Interviewer: What surface of the target does this antibody Fv cover?

Designer: A mostly helical face and a neighboring strand of a DUF503 domain-containing protein from Bacillota. The structures here are models, so every effect on binding is a prediction, not a measurement.

Interviewer: The target sequence is: MTVSVITVKLHAPWVHSLKGKRKIVRSLCEKLINKFHVSVIESGAQDVHQTIIISIAFLSNNTAIADSTCEAIGAFIEQSTDAEIVDLTVEQR

The starting antibody, numbered sequentially along each chain, is: VH: QVQLQQSGPELVRPGVSVKISCKGSGHGFAESDMHWVRQSHVKSLEWIGVIPIQFEVANYNQRFKGKATMTVDKSSSTAYLELARLTSEDSAIYYCSRGDLDLSRAIAYWGQGTTLTVSS VL: DIMLTQSPLSLPVSLGDQASISCRSSQGRVFTNLSTYLEWYLQKPGQSPKLLIYKISDRASGVPDRFSGSGSGTDFILKISRVEAEDLGVYYCFQRLMLLATFGGGTKLEIK

Co-folded model of the target and the binder:
Amino acid sequence: MTVSVITVKLHAPWVHSLKGKRKIVRSLCEKLINKFHVSVIESGAQDVHQTIIISIAFLSNNTAIADSTCEAIGAFIEQSTDAEIVDLTVEQR
Amino acid sequence: QVQLQQSGPELVRPGVSVKISCKGSGHGFAESDMHWVRQSHVKSLEWIGVIPIQFEVANYNQRFKGKATMTVDKSSSTAYLELARLTSEDSAIYYCSRGDLDLSRAIAYWGQGTTLTVSS
Amino acid sequence: DIMLTQSPLSLPVSLGDQASISCRSSQGRVFTNLSTYLEWYLQKPGQSPKLLIYKISDRASGVPDRFSGSGSGTDFILKISRVEAEDLGVYYCFQRLMLLATFGGGTKLEIK
């Protein structure tokens, strides 16, 4: 049994307000929950207009499935938003 | 035992589309990644893309974006590769192939290949 | 995009020789705590490729121990300690990272 936490930093250069940022974050988090049935939060940079930091957590039966899920989540994020992934970190227990 | 059975050879005219099927049998299909790979007689193996079957999140080699579309029908354990706007440069053998969870998702199972000939 | 450069492109040998095949990756992007997967495949004439090595150095089931993989970072090597006739064919390295992958250009192992 593996617990995985993904922390993703995104850059959204067109965002000029916190309200605009929060709309992007809510949309992305909702898509992730609906697609993967994971826990998702904005975990940092809440007051920075053009920086989005989210954390995603889930359980898997083994490491190979955990890795496949992490990679699918990363690809889905890239396909689901115009914001650019600038960093992606995975922690597994 | 895991097997991948591909649809038969295709001879087509330039400008049309073709859809190649890959039917999996045995266990583990839904939890695996399906890869598509092509090989022409003048080139080495080219990776087209991968689709994790559980999530159906296809990801493509940049070279094949707009050319290739990968889909899966989970109920029939069948993966599909559609190739659009064919030219003679698309003539090749196309393989489906599947990862194995016990081998860290390395590709352990290959279809027999589907020969595509795009005539002038 | 990942680029894999294999060398040599052709490797003529006598049976019983040791052979070494090199694979160099252009991959420099770092995803913290994600594994980089490097694999070796053999394709014999008229056949689909067959997995030899996964995770850089682990042999797949049924692969003789004369095959060994090694390397780290961007540089990887497949060694065959004593080439047999059944080992002839084209060898490919393959790298996977974050649902992107690429094959090396291939190395043809052939008799002198």

What does heavy-chain F55D do?

Designer: It ranks far lower. Phe55, in CDR-H2, lies against target Phe36, Thr69 and Ala72, and its backbone hydrogen-bonds to Lys35. Aspartate holds none of these, and nearby contacts loosen too. A charge probably suits this largely nonpolar patch poorly.

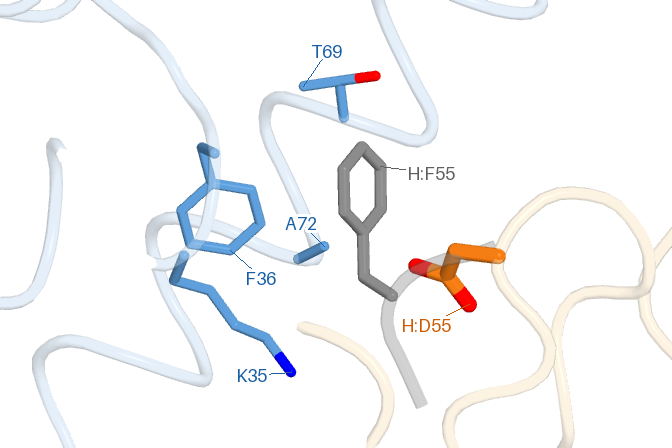
Heavy-chain F55D beside target Lys35, Phe36, Thr69 and Ala72, with the old side chain gray, the new one orange and target residues blue. Throughout, dashed lines are the polar contacts of just the one model drawn; the text follows the consensus of the predictions, so the two can differ.

Interviewer: And light-chain Y37S?

Designer: The ranking is essentially unchanged. Tyr37, in CDR-L1, hydrogen-bonds to target Asp67, while serine makes no lasting contact, so that bond appears dispensable.

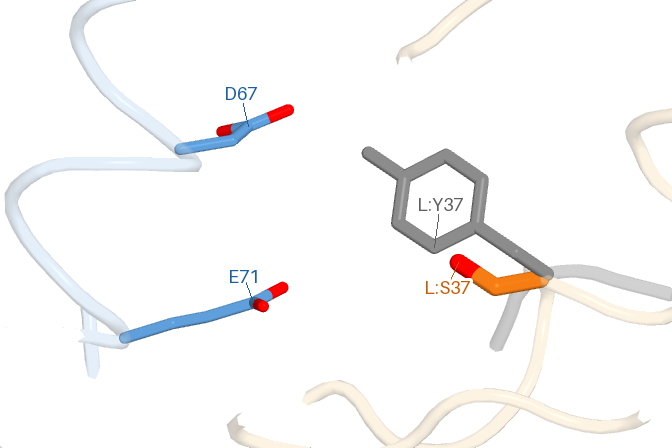
Light-chain Y37S with target Asp67 and Glu71.

Interviewer: What about heavy-chain D33F+F55P?

Designer: The calculation strongly disfavors it. The pair replaces Asp33, which hydrogen-bonds from CDR-H1 to target Ser68, along with the Phe55 ring. The complex cannot be modeled reliably, so the new contacts are unknown and neither mutation can be singled out.

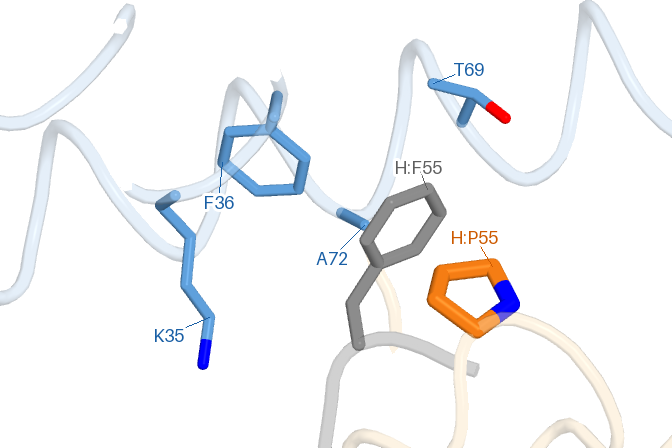
Heavy-chain F55P with target Lys35, Phe36, Thr69 and Ala72.

Interviewer: How does light-chain F31V fare?

Designer: It ranks about level. Both side chains rest on target Leu88 in the strand, so a smaller hydrophobic group seems sufficient. The starting antibody remains the working design.

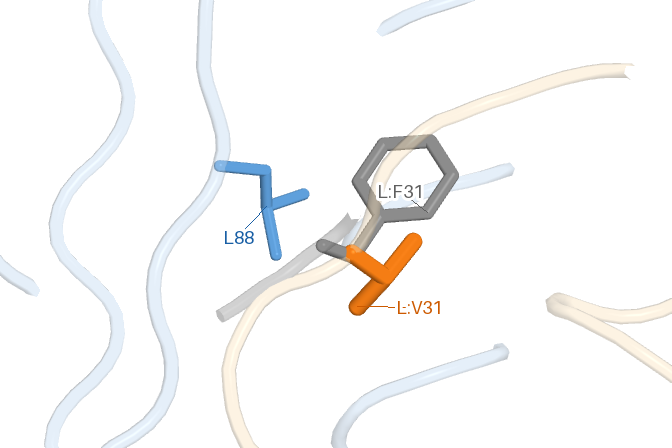
Light-chain F31V with target Leu88.

Interviewer: And heavy-chain R105F, in CDR-H3?

Designer: This variant is expected to be a much weaker binder. Arg105 lies against target Ser68 and forms a salt bridge with Glu71. Phenylalanine touches Ala64 and Ser68 but cannot pair with a charge. The antibody shifts, and a new salt bridge from heavy-chain Lys65 to target Glu78 apparently fails to compensate.

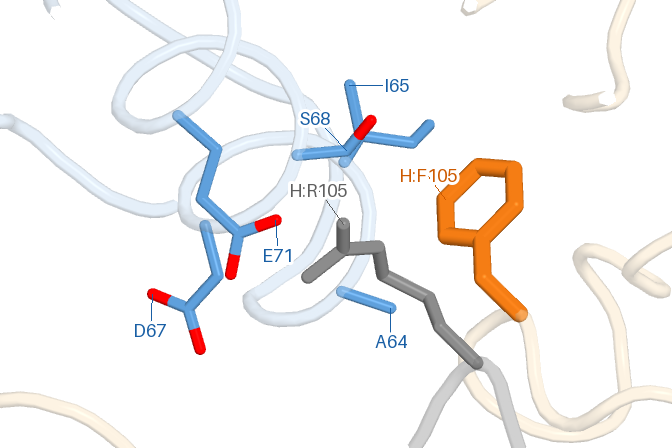
Heavy-chain R105F with target Ala64, Ile65, Asp67, Ser68 and Glu71.

Interviewer: What happens with heavy-chain R105E + light-chain N33F?

Designer: It is far inferior by the score. Glutamate loses the salt bridge and only grazes target Ser68, plausibly repelled by Asp67 and Glu71. Light-chain Phe33 still contacts target Val90 but lacks asparagine's hydrogen bond to that backbone. Either loss could contribute.

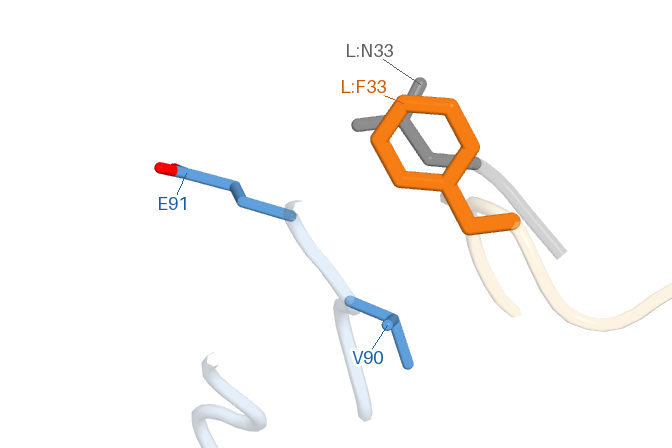
Light-chain N33F with target Val90 and Glu91.

Interviewer: And light-chain T32N+M98H?

Designer: It ranks lower. Thr32 pairs backbone to backbone with target Leu88 and Val90 and leans on Thr89, whereas asparagine only brushes the strand. Light-chain Asn33 also loses its hydrogen bond. In CDR-L3, histidine keeps methionine's contact with target Glu71 but exchanges Gly74 for Cys70. Poorer strand pairing may be responsible, though the mutations are not separated.

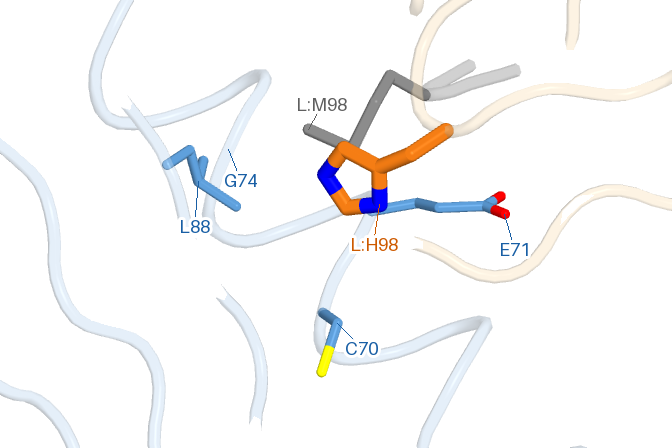
Light-chain M98H with target Cys70, Glu71, Gly74 and Leu88.

Interviewer: What of heavy-chain D33E + light-chain L34P?

Designer: The calculation favors it, and it becomes the working design. The longer Glu33 keeps the hydrogen bond to target Ser68, though it approaches the like-charged Glu71. Pro34 gives up leucine's contact with target Val90. Elsewhere, light-chain Arg96 gains a salt bridge to Glu71, and heavy-chain Arg105 and light-chain Tyr37 settle against Asp67. These indirect gains may outweigh the losses, but neither mutation alone can be credited.

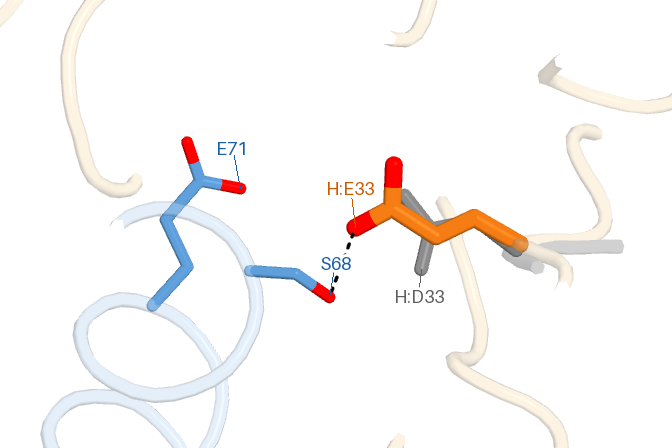
Heavy-chain D33E with target Ser68 and Glu71.

Interviewer: On that background, what does heavy-chain F55V do?

Designer: The calculation has no real preference. Valine loses target Thr69 and Ala72 but retains Phe36 and the backbone bond to Lys35. That suggests a nonpolar side chain matters more here than an aromatic ring.

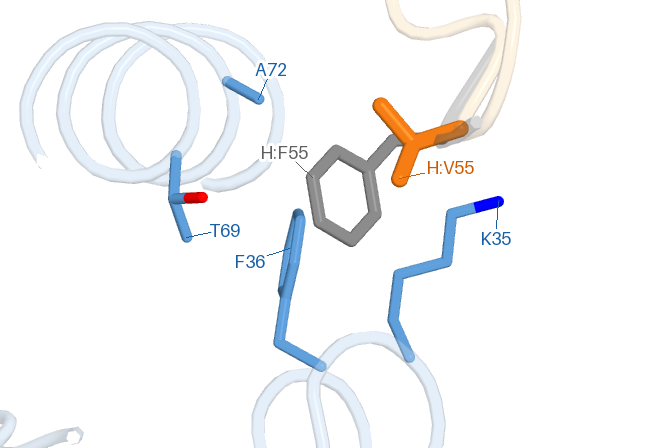
Heavy-chain F55V with target Lys35, Phe36, Thr69 and Ala72.

Interviewer: And nearby, heavy-chain V57D?

Designer: A much weaker binder is expected. Val57 sits against target Ala75 and Phe76, and aspartate abandons them for a salt bridge with Lys35. The bridge from light-chain Arg96 to target Glu71 also disappears. An exposed ion pair is probably a poor trade for hydrophobic packing.

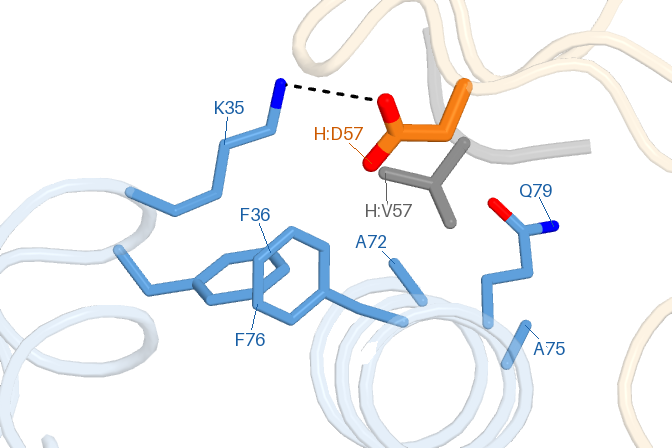
Heavy-chain V57D with target Lys35, Phe36, Ala72, Ala75, Phe76 and Gln79.

Interviewer: How about heavy-chain F55R?

Designer: It is inferior by the score. Arginine preserves the backbone bond to target Lys35 and the contacts with Phe36 and Thr69, losing Ala72. Valine loses Ala72 without penalty, so the likelier problem is a positive charge on a nonpolar patch beside a lysine.

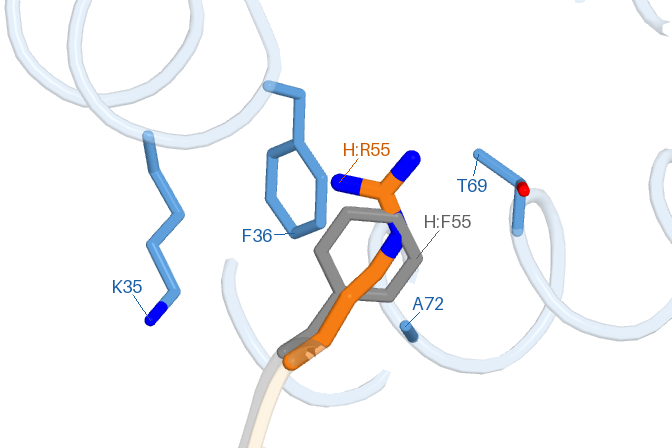
Heavy-chain F55R with target Lys35, Phe36, Thr69 and Ala72.

Interviewer: What does heavy-chain P52V do?

Designer: It ranks higher and is carried forward into the working design. Proline hardly reaches target Ser68 and Ala72, while valine fits against Ala72, taking over from heavy-chain Phe55. Heavy-chain Val57 moves from target Ala75 and Phe76 to Phe36 and Ala72, and heavy-chain Asn59 gains a hydrogen bond to Gln79. Replacing the rigid proline may let CDR-H2 seat more snugly.

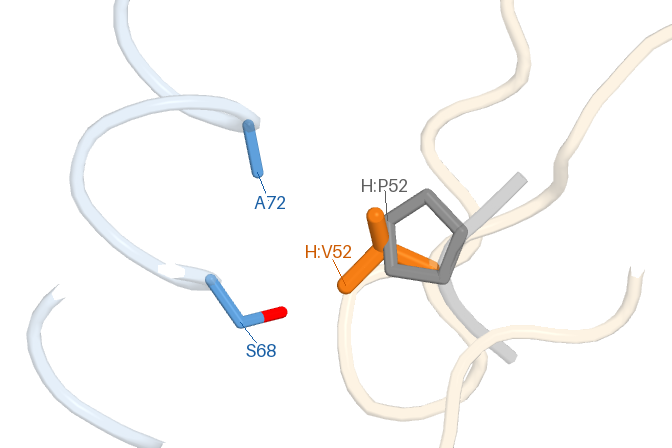
Heavy-chain P52V with target Ser68 and Ala72.

Interviewer: And heavy-chain V57L+R105K?

Designer: The pair is disfavored by the calculation. Leucine contacts target Phe76 instead of Phe36 and Ala72, and heavy-chain Val52 loses Ala72. Lysine keeps the Glu71 salt bridge but not arginine's packing along target Ala64, Asp67 and Ser68. Both mutations conserve chemistry, so shape may matter at either site.

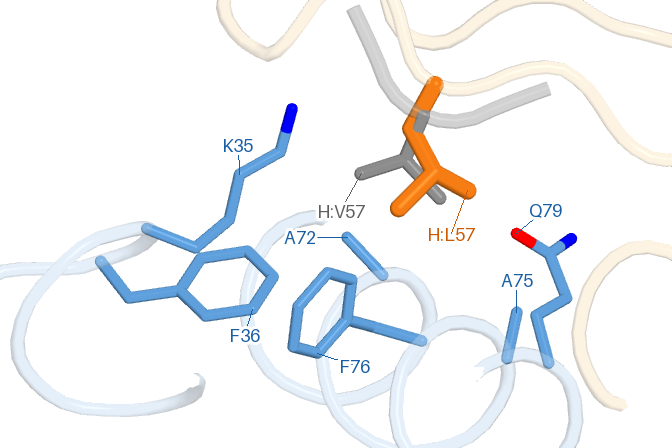
Heavy-chain V57L with target Lys35, Phe36, Ala72, Ala75, Phe76 and Gln79.

Interviewer: What does light-chain F31V do in this working design?

Designer: Again the ranking hardly moves. Phe31 now spans target Ile85, Asp87 and Leu88, while valine reaches only Leu88. The ring's extra coverage seems to add little.

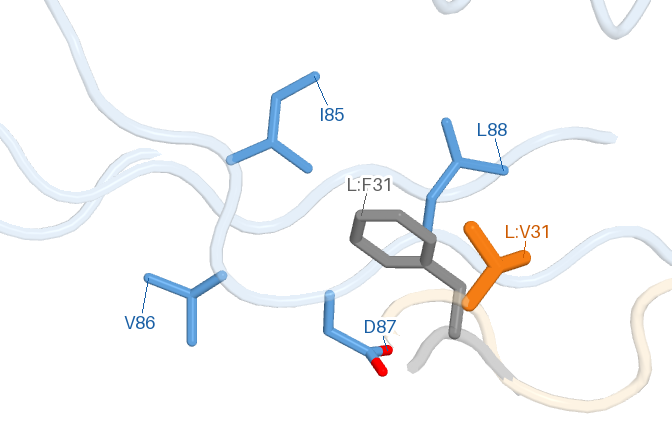
Light-chain F31V with target Ile85, Val86, Asp87 and Leu88.

Interviewer: And heavy-chain R105S?

Designer: This is expected to be a weaker binder. Serine just skims target Ala64, giving up the Glu71 salt bridge and the packing along the helix. Heavy-chain Asn59 also loses its bond to target Gln79. Serine presumably lacks both the reach and the charge for this acidic stretch.

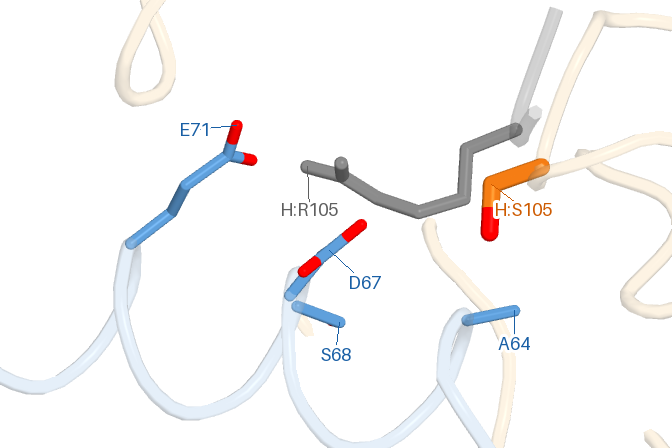
Heavy-chain R105S with target Ala64, Asp67, Ser68 and Glu71.

Interviewer: What about light-chain Y37V+L99S?

Designer: It ranks lower. Tyr37 is by now only marginally in touch with target Asp67 and Glu71, while Leu99, in CDR-L3, rests on Glu71. Neither replacement holds a contact, and the hydrogen bonds from heavy-chain Asn59 and light-chain Asn33 vanish. The earlier tolerance of Y37S points toward Leu99, but that involves another substitution and background.

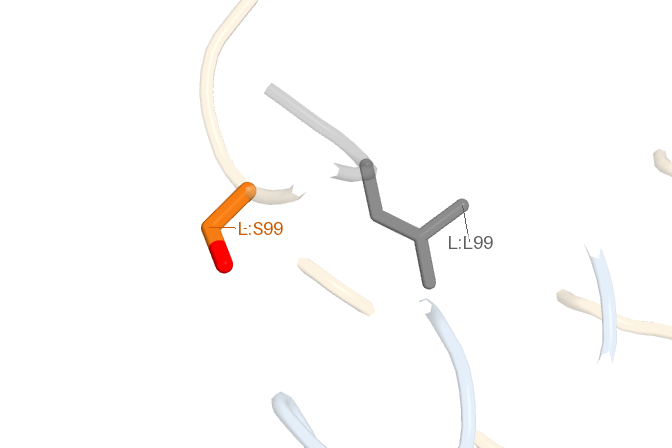
Light-chain L99S, with the old binder laid onto the new pose and no target residue near enough to draw.

Interviewer: Which design is best overall?

Designer: The one combining heavy-chain D33E+P52V with light-chain L34P. It ranks far higher than the start, and its interface is predicted with confidence.

Its sequence is: VH: QVQLQQSGPELVRPGVSVKISCKGSGHGFAESEMHWVRQSHVKSLEWIGVIVIQFEVANYNQRFKGKATMTVDKSSSTAYLELARLTSEDSAIYYCSRGDLDLSRAIAYWGQGTTLTVSS VL: DIMLTQSPLSLPVSLGDQASISCRSSQGRVFTNPSTYLEWYLQKPGQSPKLLIYKISDRASGVPDRFSGSGSGTDFILKISRVEAEDLGVYYCFQRLMLLATFGGGTKLEIK

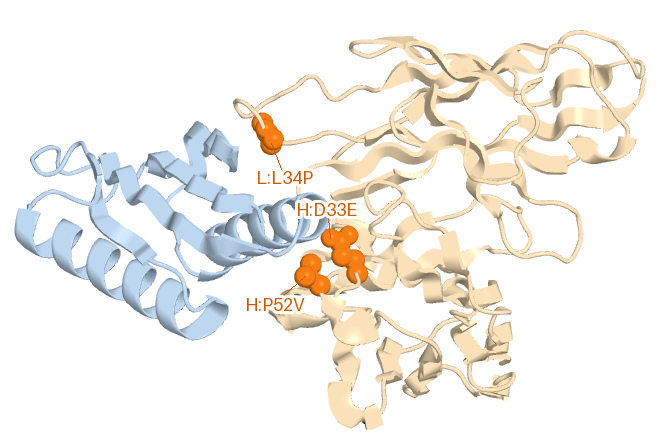
The final complex, with the target pale blue, the binder pale orange and side chains that differ from the start as orange spheres.

Interviewer: So what does this target want from a binder?

Designer: Around target Phe36 and Ala72, the predictions favor nonpolar side chains in CDR-H2: valine at heavy-chain 52 and 57, and phenylalanine or valine at 55. Hydrogen bonds to target Lys35 and Gln79 flank that patch. Along target Ala64 to Glu71, they favor heavy-chain Arg105, which supplies both a positive charge and a long packing surface. Heavy-chain Glu33, favored together with light-chain Pro34, bonds to target Ser68.

On the light chain, the preferred design keeps Met98 and Leu99 against target Glu71 and Asn33 bonded to the Val90 backbone, though these are only ever changed in pairs. Light-chain 31 accepts a smaller hydrophobic residue, and Tyr37 appears optional. The predictions argue against either charge at heavy-chain 55, aspartate at 57 and replacing Arg105, even when a new salt bridge appears in exchange.